The target is an N-acetyltransferase from Alcaligenaceae.

Target sequence: MKPFLERTDDPALIASIITNPRVWRWVSDGADGASFVPVIHPDVHYLTWGAGLFAFKRVKGECYETHAFSPVGADVDTGIAALAWMFSNTDAEKVFCFIPSYIRHAVRYARSVGFIEDGRLTKAVRHRGRMRDMILLGVSKWAEQ

Starting minibinder sequence: MKLRDLSLEKVEVDSDGEGHYDAFFTYRDKKTGEKVKIVLAFYDEDGELKYEYPVSNIADEDFEEELAKHILS

Modelled complex:
């Protein structure tokens, strides 16, 4: 069965997924979720499978940054489908993400979907009193083909 | 879900080398034979391992906490 995945511009749906406590603890820096308002813009694509969503935001030209918002882990096929959607339905040629080094399950998921480490910002974020790296992972359209 | 109804099949641990660990558990439900995959995060605080958060594929925080207490006991 192929995972279903659909683009949405519904701010209420987007906010409901992102402010879920299992997701919001990763997104917020102590901010109140009730004040969260998602950005609705032609350069931002939200793809949802119901339980979670991916956001793809144009950074420059054909390069997009992605974030995953899932209260339970997304399966690999869903992540692959999201990239395929972006490469088939938009001008995207490159997708990247930043993942703090201590979030091992997210790094592992990104690699299983096809992302490759393109770089690392050493000691870029603080977690529990220690400075940790930010891992830059990317995937190019031609790698999808 | 009850821990006594599951049989541990595999544990895998991943770390950034700086005192944070994601533990990947594969259990098998004794009644159905179905696999249950659970991910929990732990951190080291001055030599003491502590539960940080649930990252499992199930949305059952009571069970996730029960499992974390079991692991840390």
């Amino acid at each position: 069965m192929k995972p279903f995945l659909e683009r949405t511009d519904d701010p209420a749906l987007i906010a409901s997924i992102i402010t879920n406590p299992r997701v919001w603890r990763w997104v917020s820096d102590g901010a109140d979720g009730a004040s969260f308002v998602p950005v609705i813009h032609p350069d931002v694509h939200y793809l949802t499978w119901g339980a979670g969503l991916f956001a793809f935001k144009r950074v420059k030209g054909e390069c997009y940054e992605t974030h995953a918002f899932s209260p339970v882990g997304a399966d690999v096929d869903t992540g692959i489908a999201a990239l395929a959607w972006m490469f088939s339905n938009t001008d995207a040629e490159k997708v990247f993400c930043f993942i703090p080094s201590y979030i091992r399950h997210a790094v592992r998921y990104a690699r299983s979907v096809g992302f490759i480490e393109d770089g690392r910002l050493t000691k870029a974020v603080r977690h529990r009193g220690r400075m940790r790296d930010m891992i830059l992972l990317g995937v190019s359209k031609w790698a999808e083909q | 879900m009850k821990l006594r109804d599951l049989s541990l099949e595999k544990v895998e641990v991943d770390s950034d080398g700086e005192g944070h660990y994601d533990a990947f558990f594969t259990y098998r439900d004794k009644k159905t034979g179905e696999k249950v995959k659970i991910v929990l995060a732990f951190y080291d605080e001055d030599g003491e391992l502590k539960y940080e958060y649930p990252v499992s594929n199930i949305a059952d925080e009571d069970f996730e906490e029960e499992l974390a207490k079991h692991i840390l006991s």

All structures and outcomes here are computed predictions, and none is measured in an assay.

The first mutant changes binder tyrosine 43 to valine and glutamate 61 to arginine, and is disfavored by the calculation. In the starting design, Tyr43 packs against and hydrogen-bonds to target Arg128, while Glu61 forms a salt bridge with target Arg22. The mutant cannot be placed reliably, so lost packing and charge repulsion are only possible explanations. The starting sequence remains the working design.

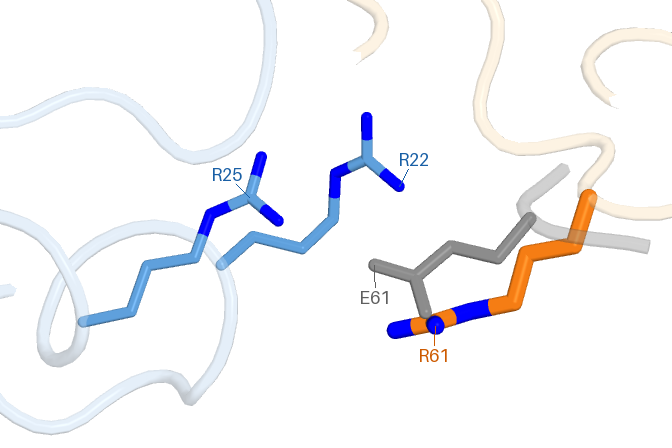
Binder glutamate 61 to arginine near target Arg22 and Arg25, with the old side chain gray, the new one orange and target residues blue. Only one of the repeated predictions is pictured each time, with dashes for its possible hydrogen bonds; the text follows the consensus of the predictions, so the two can differ.

Changing aspartate 16 to tyrosine and glutamate 61 to glutamine is predicted to be severely damaging. The original acids pair with target Arg132 and Arg22, respectively, and neither replacement is charged. Losing that attraction may matter, though the modelled complex is too uncertain to confirm it.

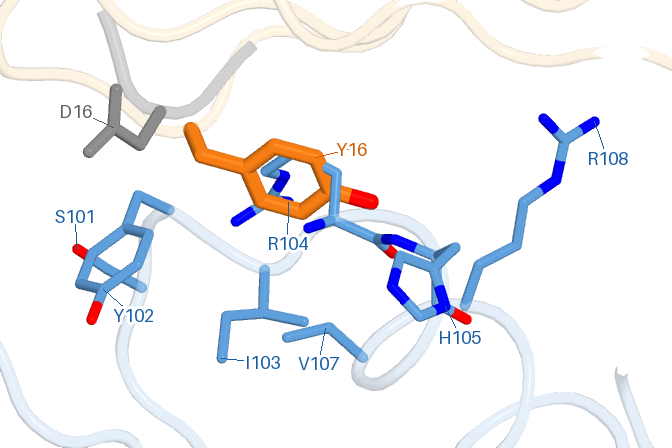
Binder aspartate 16 to tyrosine, overlaid on the earlier design's pose near target Ser101, Tyr102 and Arg104.

Glutamate 18 to glutamine, together with glutamate 64 to aspartate, is predicted to weaken binding. The first mutation removes the charge that pairs with target Lys123, and the second shortens an acid that reaches target Arg22. No dependable binding geometry emerges to show what the new residues do.

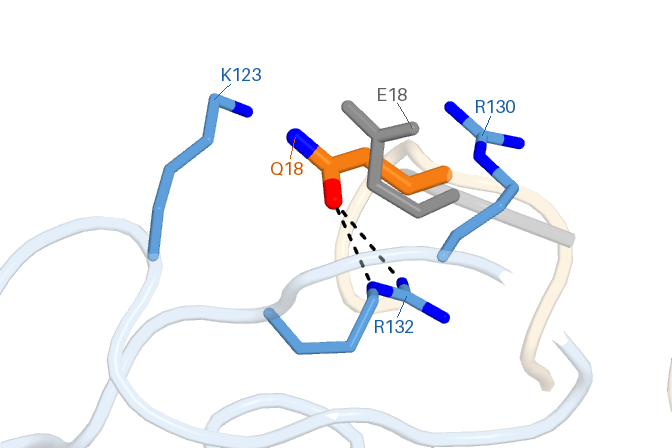
Binder glutamate 18 to glutamine, with target Lys123, Arg130 and Arg132.

A mutant combining glutamate 12 to aspartate with glutamate 52 to leucine is disfavored. In the working design, Glu12 forms a salt bridge with target Arg108, while Glu52 pairs with target Arg128 and hydrogen-bonds to target His127. A leucine side chain can make neither polar interaction, but the mutant's position on the target is unresolved.

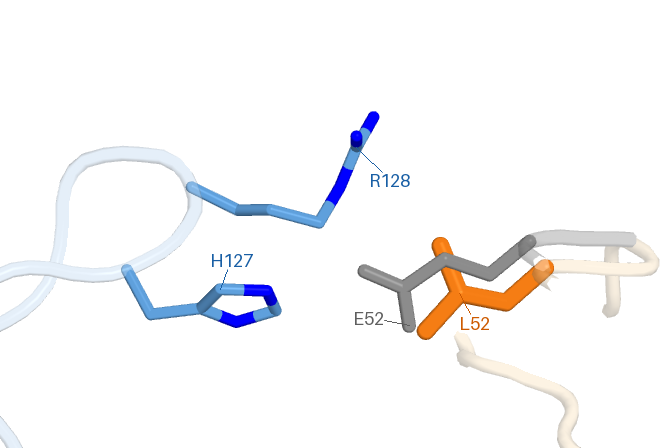
Binder glutamate 52 to leucine, with target His127 and Arg128.

Changing aspartate 22 to glutamate and alanine 59 to leucine is favored by the calculation. On the binder's second strand, Glu22 keeps the hydrogen bonds to the backbone of target Arg104 and His105, and adds packing and a side-chain hydrogen bond with His105. In a binder loop, Ala59 only grazes target Arg22 and Val72, whereas Leu59 rests against both and against Pro71. Each longer side chain plausibly fills space better, although their contributions cannot be separated. Both mutations enter the working design.

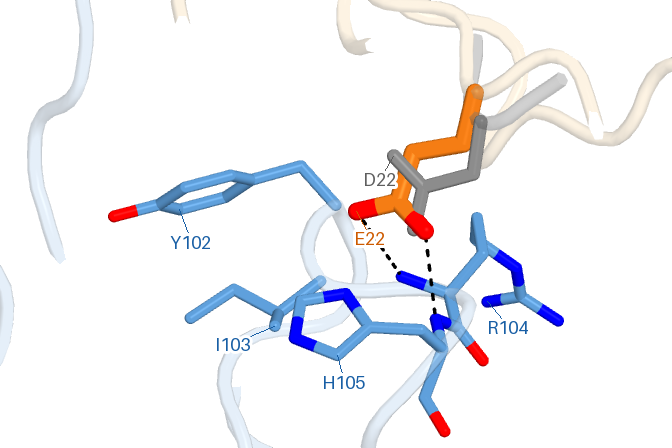
Binder aspartate 22 to glutamate, with target Tyr102, Ile103, Arg104 and His105.

With glutamate 52 to phenylalanine and proline 54 to valine, binding is predicted to weaken. Binder Phe52 lies against target His127 but gives up the hydrogen bond to it and the salt bridge to target Arg128. Binder Val54 gains a backbone hydrogen bond to target Arg25, while Glu61 loses its pairing with target Arg22. The lost charge interactions may outweigh the gains.

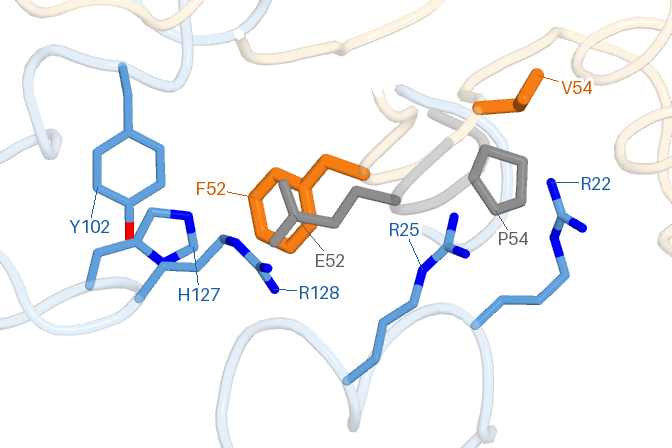
Binder glutamate 52 to phenylalanine and proline 54 to valine, with target Arg22, Arg25, His127 and Arg128.

Proline 54 to alanine, on its own, is predicted to be highly advantageous. Local contacts do not explain this, since both residues merely brush target Arg22 and Arg25. Elsewhere, binder Asp44 gains a salt bridge with target Arg130, while binder Asp16 loses hydrogen bonds and Asn57 loses packing. Removing proline's backbone constraint may let the fourth strand settle better. Ala54 joins Glu22 and Leu59 in the working design.

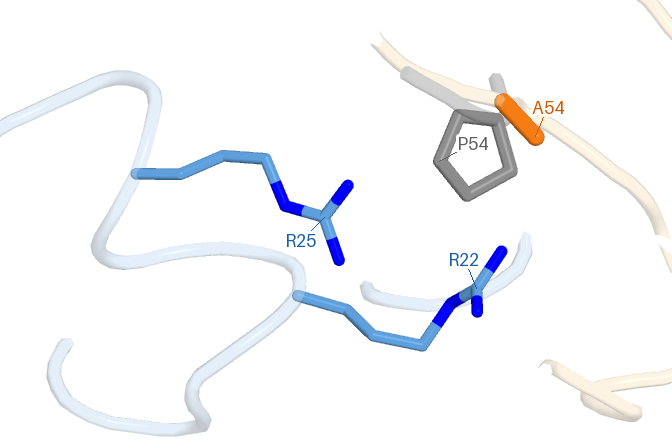
Binder proline 54 to alanine, with target Arg22 and Arg25.

The pairing of aspartate 14 to proline with glutamate 61 to isoleucine is strongly disfavored. Binder Asp14 forms salt bridges with target Arg104 and Arg108, whereas Pro14 only packs against Arg104. Binder Ile61 trades the salt bridge to target Arg22 for a marginal contact. Charge pairing is thus lost at separate sites, and proline may also distort the first strand.

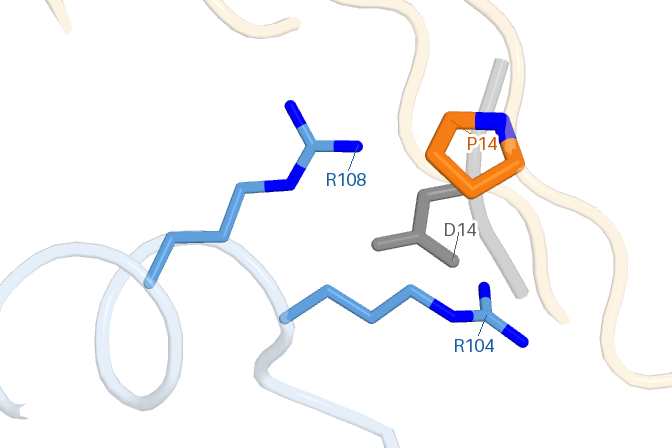
Binder aspartate 14 to proline, with target Arg104 and Arg108.

Leucine 59 to isoleucine is predicted to be tolerated, with essentially no change. Binder Ile59 still sits against target Arg22 and Val72 but no longer packs with Pro71, which suggests that this last contact is dispensable. The working design keeps leucine.

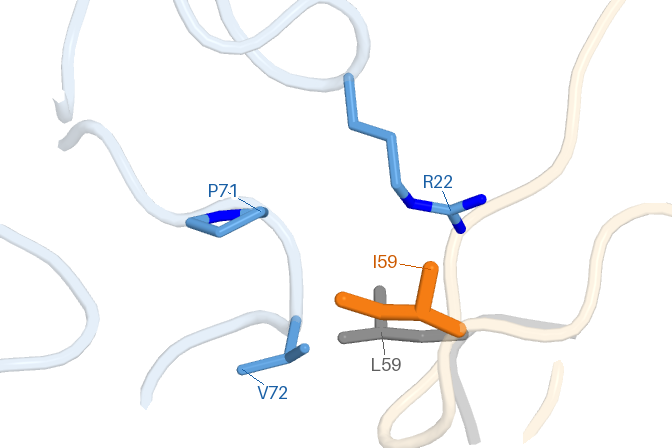
Binder leucine 59 to isoleucine, with target Arg22, Pro71 and Val72.

Mutating phenylalanine 24 to aspartate is predicted to weaken binding greatly. The binder's ring lies across target Arg104, His105 and Arg108. Asp24 replaces that packing with a salt bridge to Arg108, while binder Glu12 loses its own bridge to that arginine. Even amid positive charges, this position seems to need a broad nonpolar surface more than another acid.

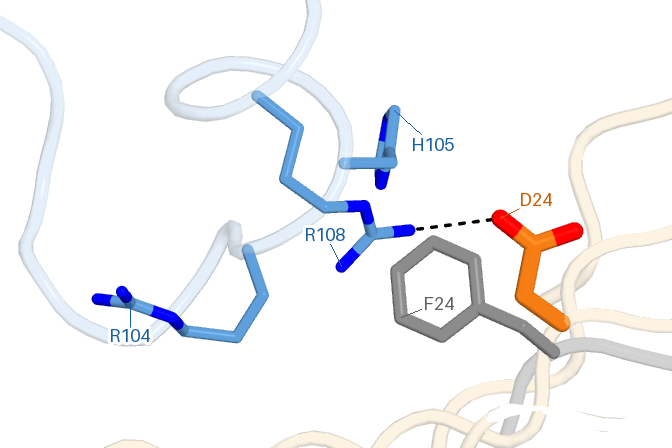
Binder phenylalanine 24 to aspartate, with target Arg104, His105 and Arg108.

Glutamate 52 to leucine, now made alone, is heavily disfavored by the calculation. Binder Leu52 has no hydrogen bond to target His127 and hardly reaches Arg128. Nearby, binder Tyr43 loses its hydrogen bond to target Arg128, and binder Asp44 its salt bridge to target Arg130. The glutamate appears to hold a wider polar network together.

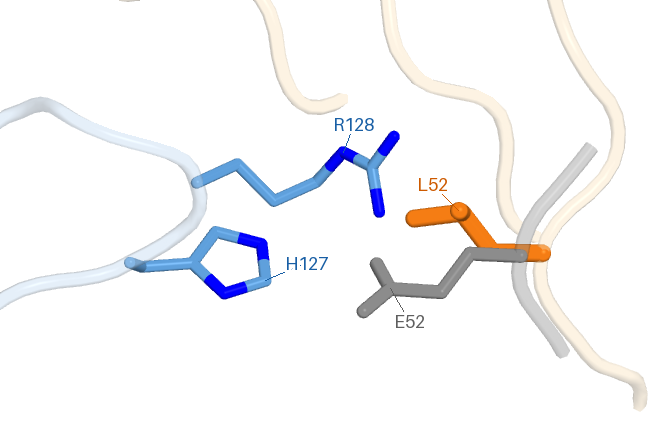
Binder glutamate 52 to leucine, beside target His127 and Arg128.

For glutamate 52 to arginine, the prediction is much weaker binding. Binder Arg52 still hydrogen-bonds to target His127, but it puts a positive charge beside target Arg128, and the bridge from binder Asp44 to target Arg130 disappears. Taken with the leucine result, this suggests that the position needs a negative charge and that hydrogen bonding alone is not enough.

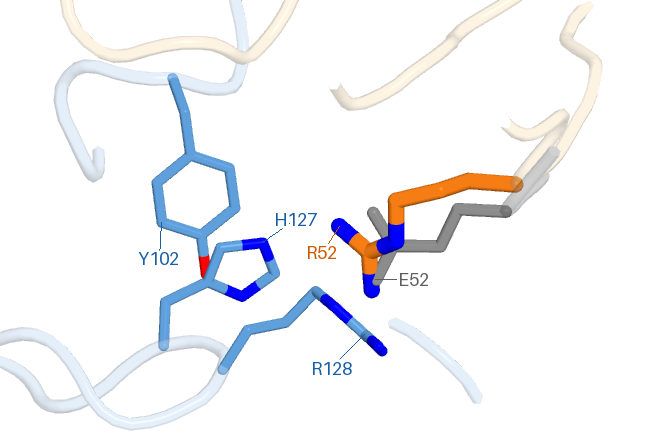
Binder glutamate 52 to arginine, with target Tyr102, His127 and Arg128.

Aspartate 16 to glutamate with glycine 19 to alanine comes out about neutral in the calculation. Binder residue 16 leaves target Tyr102 and Arg132 to form salt bridges with Arg104 and Arg120, also approaching the like-charged target Asp133. Binder Ala19 adds packing against target Arg130, but Glu18 loses contacts with target Lys123, Arg130 and Arg132. Gains and losses apparently cancel, and neither mutation is kept.

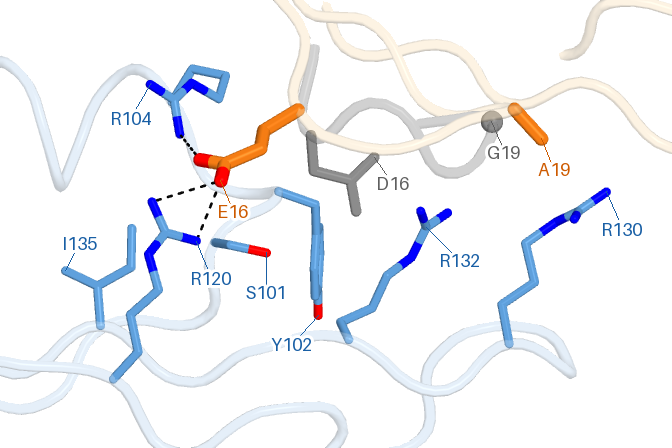
Binder aspartate 16 to glutamate and glycine 19 to alanine, with target Arg104, Arg120, Arg130 and Arg132.

When aspartate 16 to glutamate comes with glutamate 64 to arginine, the pair is predicted to be damaging. Binder Glu16 again turns to target Arg120. Binder Glu64 pairs with target Arg22, but Arg64 finds no lasting partner, and Leu59 also stops packing against that target arginine. Comparison with the previous mutant points toward the charge reversal, though the absence of Ala19 leaves this uncertain.

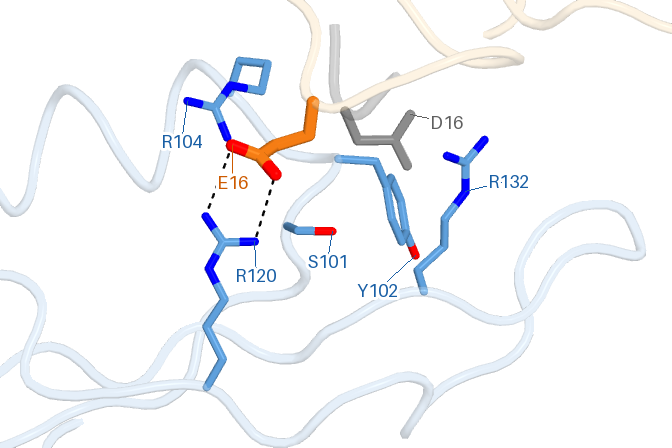
Binder aspartate 16 to glutamate, with target Ser101, Arg104, Arg120 and Arg132.

A mutant carrying aspartate 14 to alanine and tyrosine 53 to phenylalanine is strongly disfavored. Binder Ala14 still touches target Arg104 but cannot form the salt bridges to Arg104 and Arg108. Binder Phe53 preserves the packing against target Trp26 and adds contact with His105. The missing acid is the likelier cause, although neither mutation is tested alone.

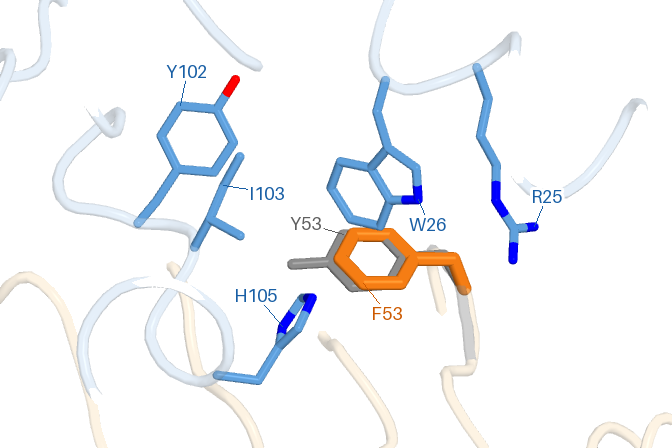
Binder tyrosine 53 to phenylalanine, with target Arg25, Trp26 and His105.

Phenylalanine 24 to tyrosine is predicted to be very damaging. Binder Tyr24 stays against target His105 and Arg108 and gains a hydrogen bond to the His105 backbone, but loses packing with Arg104. Binder Asp16, Glu18 and Asp44 also lose contacts. Accommodating the hydroxyl may shift the ring and disturb the fit farther along the interface.

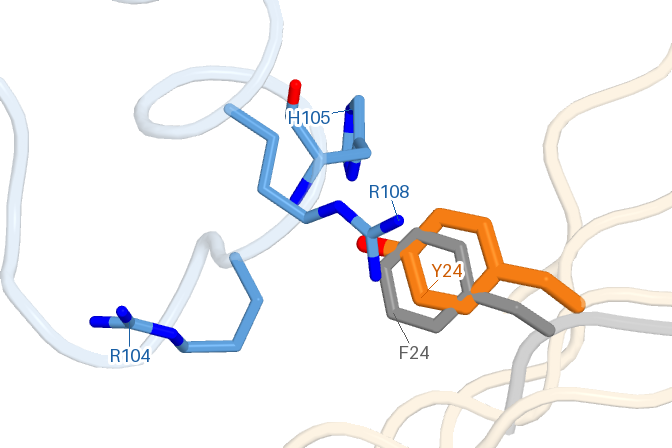
Binder phenylalanine 24 to tyrosine, with target Arg104, His105 and Arg108.

Changing aspartate 16 to leucine and tyrosine 53 to arginine sharply weakens predicted binding. The mutations remove the acid that pairs with target Arg132 and the ring that rests on target Trp26, while adding positive charge opposite a basic surface. Any of these could contribute, but there is no trustworthy model of the complex to tell them apart.

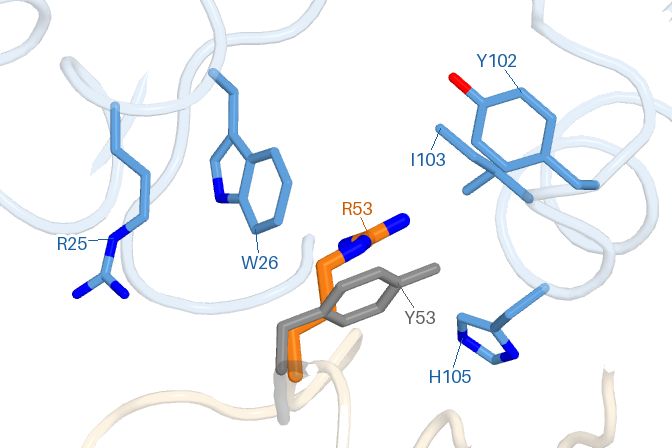
Binder tyrosine 53 to arginine, with target Arg25, Trp26 and His105.

The best design overall carries aspartate 22 to glutamate, proline 54 to alanine and alanine 59 to leucine. The calculation strongly favors it over the start, and its interface is predicted with confidence.

Final minibinder sequence: MKLRDLSLEKVEVDSDGEGHYEAFFTYRDKKTGEKVKIVLAFYDEDGELKYEYAVSNILDEDFEEELAKHILS

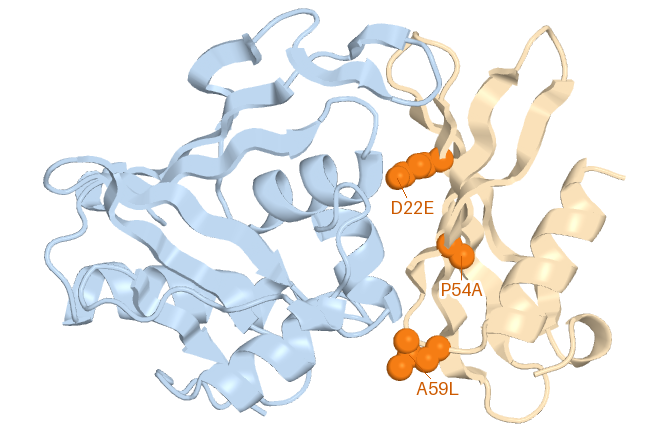
The whole final complex, with the target pale blue, the binder pale orange and side chains that differ from the start as orange spheres.

Against this arginine-rich surface, the predictions favor a binder with well-placed acids. The clearest case is Glu52, facing target His127 and Arg128. Paired mutations also support keeping Asp14 opposite target Arg104 and Arg108, and Glu61 and Glu64 opposite target Arg22. Binder position 16 appears able to take either acid, at least alongside Ala19.

Among these charges, the predictions favor close packing: phenylalanine at binder position 24 against target Arg104, His105 and Arg108, and Glu22 at target His105 combined with leucine or isoleucine at position 59 against target Arg22 and Val72. Alanine is much preferred to proline at binder position 54 despite making little contact, while the case for an aromatic ring at position 53 on target Trp26 is less certain. The changes to avoid are neutralizing or reversing the interface acids and replacing binder Phe24 with a more polar residue, even one as similar as tyrosine.